# A nanobody at the surface of a DUF86 protein

The starting design is a 126-residue nanobody (VHH) directed at a DUF86 domain-containing protein from Paraburkholderia. Modelling gives it no settled position on that target, so how it sits is uncertain. Every structure and outcome described here comes from computational prediction of the binding interface, and none has been measured.

Target sequence: MRKKDLRTVDYVEHMLEAIRRIFEYTATLSWAQFEATSIVIDAVVRNFEVIGEAARNVMLEDPEFVAAHPEIPWQTVYGTRNRISHGYYAINTEVIWQTIQHDLHELQSALLQLKP

Starting nanobody: EVQLVESGGGLVQAGGSLRLFCAASGFDFSPYAMAWLRQAPGKRREWVADISFLGSTRYADSVKDRFTISRDNAKNTVSLQMNSLKPEDTAIYFCARRHLLVIYLDGDPEETYDYWGQGTQVTVSS

Residues are numbered sequentially along each chain, without an antibody numbering scheme. All replacements are in the binder, whose variable loops are CDR1, CDR2 and CDR3. Each variant is made from the best design so far and compared with it.

## The middle of CDR3 and the CDR2 region

Does the I103Y variant lose affinity for the target?

Yes, it is predicted to lose affinity, and the starting design stays the best so far. The replacement exchanges a branched aliphatic side chain in CDR3 for a larger aromatic one with a polar hydroxyl. Neither version can be placed reliably on the target, so there are no contacts to explain the difference.

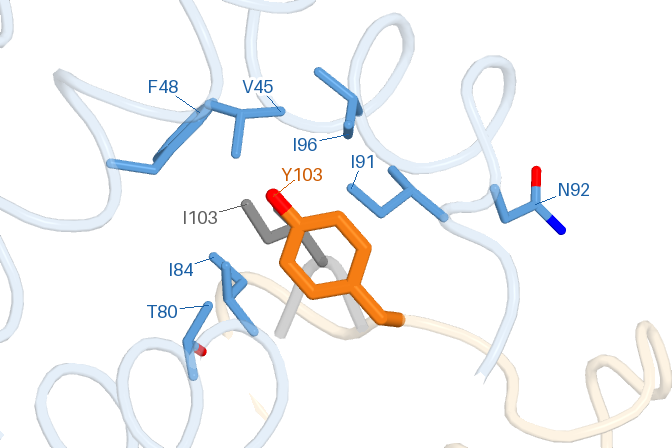
Close-up of I103Y with the old side chain in gray, the new one in orange and target residues, including Val45, Phe48, Ile84 and Ile96, in blue. Here and below, any dashes link polar atoms that lie close in one sampled model; the text goes by what most predictions agree on, which may be fewer bonds.

Were the binder to carry S52G, how would it fare against the target?

Likely far better than the starting design, and S52G is carried forward. The nanobody now takes up a well-defined position, in which Gly52 of CDR2 just grazes the target's Glu106. So light a contact is unlikely to account for the gain. Glycine has no side chain and allows backbone angles that other residues resist, so it may let CDR2 settle against the target helix where serine would get in the way.

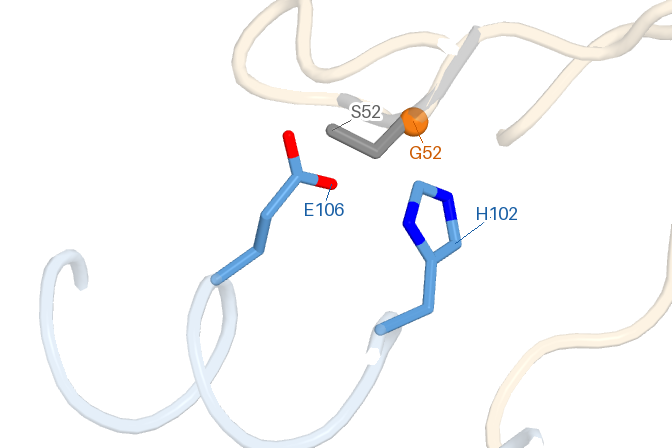
S52G beside target His102 and Glu106, with the earlier binder overlaid on the variant's pose.

Is R58G best categorised as affinity-enhancing, affinity-reducing or affinity-neutral?

Affinity-reducing in the prediction, so Arg58 stays. This CDR2 arginine hydrogen-bonds to the target's Gln98 and lies against its His102, whereas glycine keeps only a faint contact with His102. The binder also shifts. Its Pro31 and Tyr32 come to rest on target Thr76, with Pro31 adding a backbone hydrogen bond, while its His99 parts from target Arg83 and its Leu100 leaves Thr76. The long arginine side chain probably helps set the orientation of the whole nanobody.

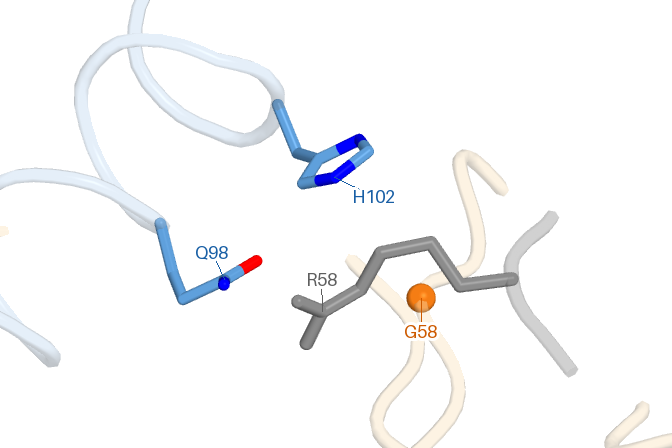
R58G with target residues Gln98 and His102.

How would you classify the effect of G52H/L105R on interface affinity: enhancing, neutral or detrimental?

Strongly detrimental, as modelled, and neither replacement is kept. In the best design so far, binder Gly52 sits lightly by target Glu106, while Leu105 of CDR3 rests on target Ala90 and shares a backbone-to-backbone hydrogen bond with it. The variant has no dependable placement. Histidine may crowd CDR2, and arginine may bring charge to a patch better suited to leucine, but their effects cannot be separated here.

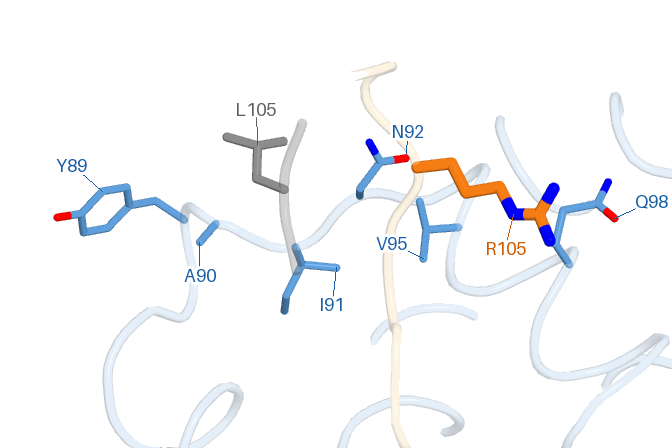
L105R near target Tyr89, Ala90, Asn92 and Val95, with the variant overlaid on the earlier design's pose.

## Around the target's Asp103 and Glu106

How does R98Q affect this binder compared with the best design so far?

It probably underperforms by a wide margin, and Arg98 is retained. This CDR3 arginine forms a salt bridge with the target's Asp103. Glutamine can still donate hydrogen bonds, but it is shorter and uncharged, and with it the model no longer finds a clear binding position. The charge pair therefore looks like an anchor for the loop.

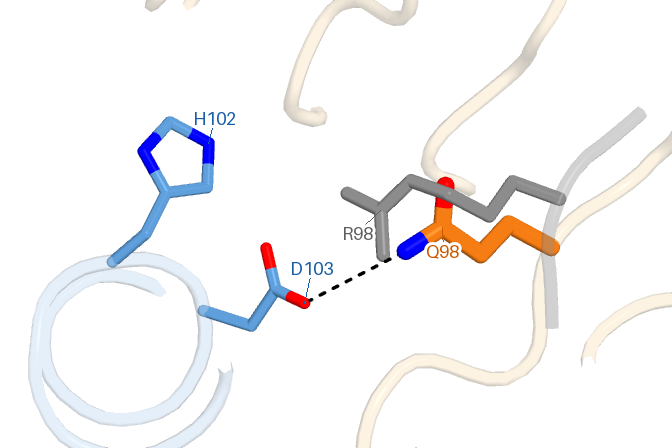
R98Q with target residues His102 and Asp103.

Does the L101Q variant lose affinity for the target?

Yes, a large loss is predicted, and the variant is set aside. Leu101 of CDR3 nestles among the target's Phe48, Val77, Thr80, Thr99, Asp103 and Leu104, while its backbone hydrogen-bonds to Thr80 and Asp103. With glutamine, the arrangement of the complex becomes uncertain. Burying an amide means stripping away its water, and the nonpolar walls of this pocket probably offer little in return.

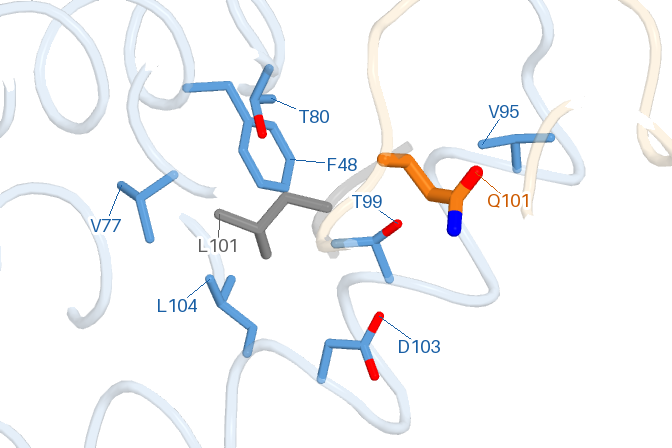
L101Q among target residues including Phe48, Val77, Thr80 and Leu104.

Were the binder to carry L101N, how would it fare relative to the best design so far?

Likely far worse, so leucine remains. Asparagine is close to leucine in size and branches at the same point, yet leucine's fit against target Phe48, Val77 and Leu104 gives way to a complex that cannot be modelled with confidence. Together with the glutamine result, this suggests that a similar outline is insufficient and that the pocket calls for a hydrophobic side chain.

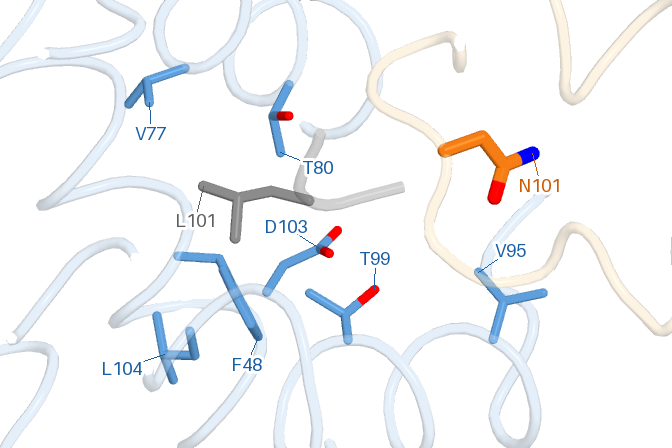
L101N among target Phe48, Val77, Thr80 and Leu104, with the variant overlaid on the earlier design's pose.

Which category fits G52K: affinity-enhancing, affinity-reducing or affinity-neutral?

Sharply affinity-reducing, by computation, and Gly52 stays. Glycine lies at the edge of contact with target Glu106, so a lysine might seem well placed for a salt bridge, but the binder loses its defined position. Serine, lysine and histidine (the last tested only alongside another replacement) all go with an uncertain placement. Room or backbone freedom appears to matter more here than complementary charge.

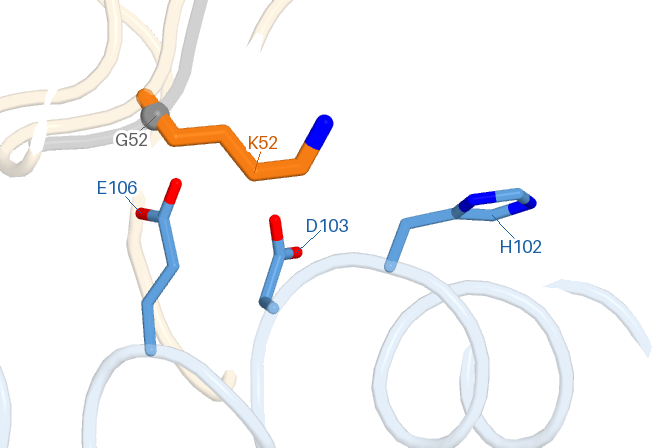
G52K with target residues His102, Asp103 and Glu106.

Is the effect of R98Y/I103V on interface affinity enhancing, neutral or detrimental?

It is predicted to be highly detrimental, and both replacements are dropped. Beforehand, binder Arg98 pairs with target Asp103. Binder Ile103 presses against target Phe48, Ile84, Ile96 and Thr99, and its main chain hydrogen-bonds to that of Asn92. Tyrosine removes the charge, valine trims the hydrophobic contact surface, and no reliable complex emerges. In light of R98Q, losing the salt bridge could be enough, which leaves the effect of valine unknown.

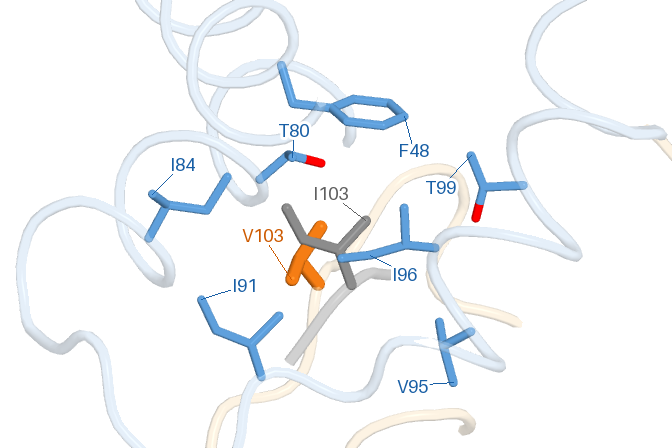
I103V among target residues including Phe48, Ile84, Ile96 and Thr99.

## The target's Pro70 to Arg83 stretch and neighbouring helices

How does a binder with H99L compare with the best design so far?

It probably outperforms that design, and H99L is carried forward alongside S52G. His99 of CDR3 lies against the target's Arg83 and hydrogen-bonds to it, whereas leucine leans on target Thr76.

Other contacts adjust too. Binder Leu101 gains contact with target Ile51 while giving up Thr99 and Asp103, including its backbone hydrogen bond to the latter. Binder Ile103 reaches target Val45, and binder Arg58 settles against target Gln98. The gain may come from CDR3 seating itself better on hydrophobic surface, which can outweigh lost hydrogen bonds.

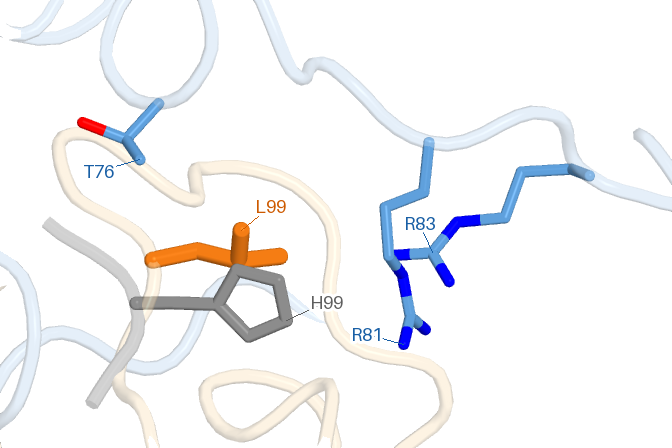
H99L with target residues Thr76, Arg81 and Arg83.

Does the L54Y/V102M variant lose affinity for the target?

Yes, its computed affinity falls steeply, and the pair is not kept. Leu54 of CDR2 rests against target Glu106 and hydrogen-bonds to it through the backbone, while Val102 of CDR3 only brushes target Val95. With tyrosine and methionine in their places, the binder's position is unresolved. Both are larger than the residues they replace and either could disturb its loop, but this variant cannot show which is responsible.

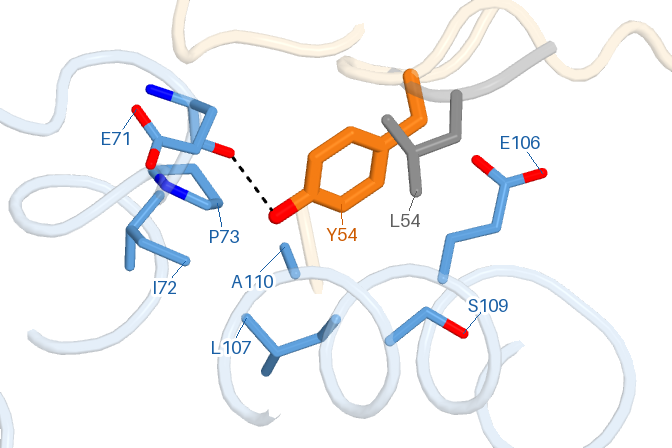
L54Y with target residues including Pro73, Glu106, Leu107 and Ala110.

Were the binder to carry T112F, how would it fare against the target?

Likely worse than the best design so far, which keeps its threonine. Thr112, late in CDR3, has no consistent contact with the target, whereas phenylalanine reaches the target's Val95. An aromatic ring against a valine is ordinarily a reasonable pairing, so the contacts do not explain the decline.

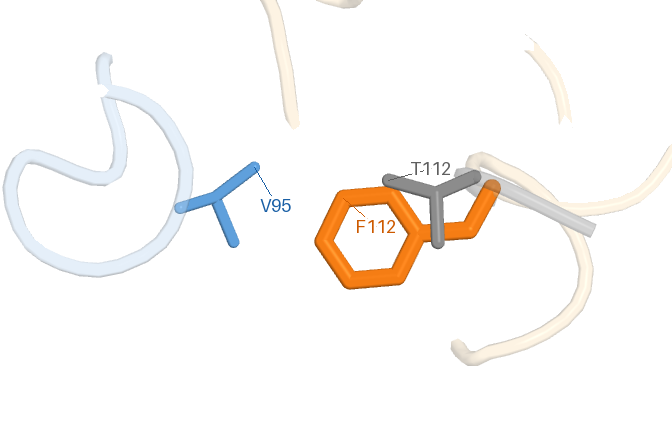
T112F beside target Val95.

Would you categorise L101A as affinity-enhancing, affinity-reducing or affinity-neutral?

Strongly affinity-reducing in the model, so Leu101 is retained. In the best design so far, this leucine fits against target Phe48, Ile51 and Val77. Alanine reaches none of them and lies against Thr80 instead. Binder Ile103 picks up target Ile84, but binder Leu105 slips off target Asn92 and Val95. Since alanine is nonpolar yet small, the pocket appears to need leucine's bulk as well as its hydrophobic character.

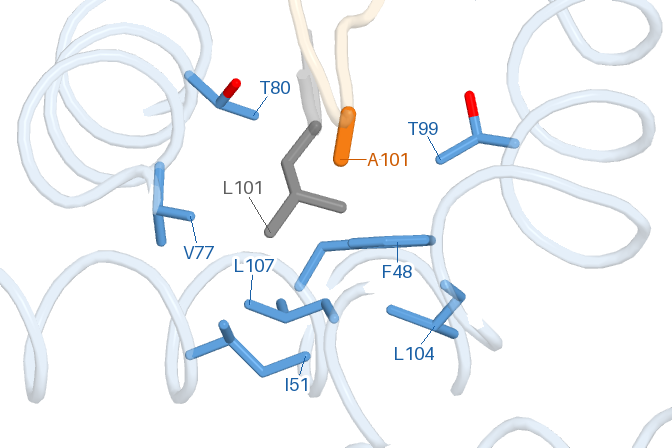
L101A among target residues including Phe48, Ile51, Val77 and Thr80.

How should the effect of V102E on interface affinity be classified: enhancing, neutral or detrimental?

Detrimental, according to the prediction, and Val102 stays. Valine makes only glancing contact with target Val95, while glutamate forms a salt bridge with target Arg83. Binder Ile103 also gains a main-chain hydrogen bond with target Asn92 and contact with Ile96, although binder Leu105 loses its contact with Asn92. These changes do not readily explain the result. One possibility is that the salt bridge fails to repay the cost of drawing a carboxylate partly out of water.

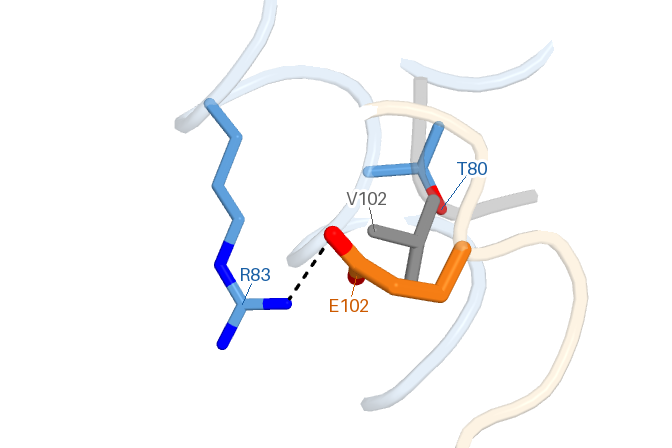
V102E with target residues Thr80 and Arg83.

How does S30R/T112Q affect this binder compared with the best design so far?

It probably outperforms that design, and both replacements are kept. Neither Ser30 in CDR1 nor Thr112 in CDR3 engages the target consistently. Afterwards, Arg30 lies against target Pro70 and Gln112 against target Val95. Long polar side chains can lay their carbon stems on a surface while their tips stay in water, which may suit these outlying positions. Neither replacement is tested alone, so the credit belongs to the pair.

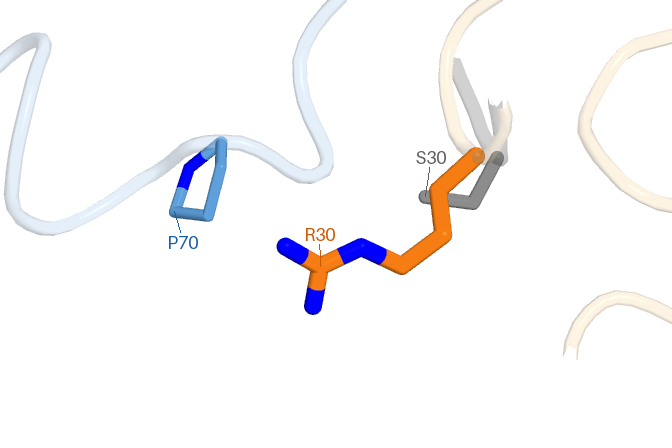
S30R beside target Pro70.

## The whole interface

The best design overall carries S30R/S52G/H99L/T112Q. It is predicted to bind far better than the starting design, and its interface is modelled with confidence.

Final nanobody: EVQLVESGGGLVQAGGSLRLFCAASGFDFRPYAMAWLRQAPGKRREWVADIGFLGSTRYADSVKDRFTISRDNAKNTVSLQMNSLKPEDTAIYFCARRLLLVIYLDGDPEEQYDYWGQGTQVTVSS

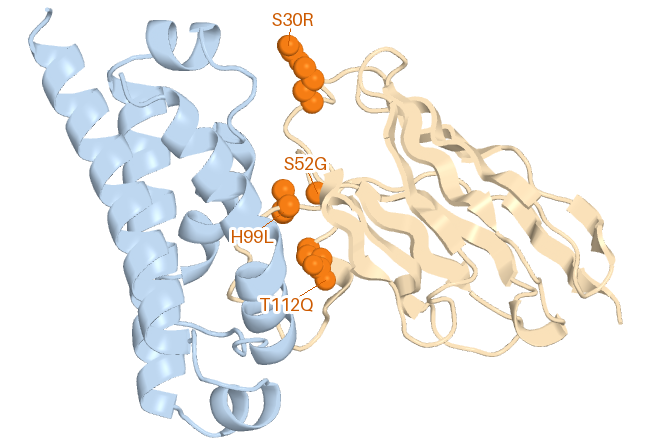
The whole final complex, with the target in pale blue, the binder in pale orange and the side chains that differ from the start as orange spheres.

The predictions favor a binder whose CDR3 covers the hydrophobic surface of the target's helices. Binder Leu101 fits against target Phe48, Ile51 and Val77, and binder Ile103 against target Val45, Phe48 and Ile84. They also favor leucine over histidine at binder position 99, and an arginine at 98 to pair with target Asp103. The binder's Leu100, Tyr104 and Leu105 extend the contact and its Glu111 pairs with target Arg83, though no variant isolates their contributions.

In CDR2, the favored arrangement has glycine at 52, with the backbone of binder residues 53 to 56 hydrogen-bonding to target Glu106, and arginine at 58 against target Gln98 and His102. At the margins, binder Arg30 and Gln112 are favored together.

The predictions argue against a small or polar residue at binder position 101, the loss of arginine at 58 or 98, and added bulk at 52. They also disfavor tyrosine at 103 in the starting design, as well as the L54Y/V102M pair. Phenylalanine at 112 and glutamate at 102 are best avoided too, since each makes a plausible new contact yet lowers predicted affinity.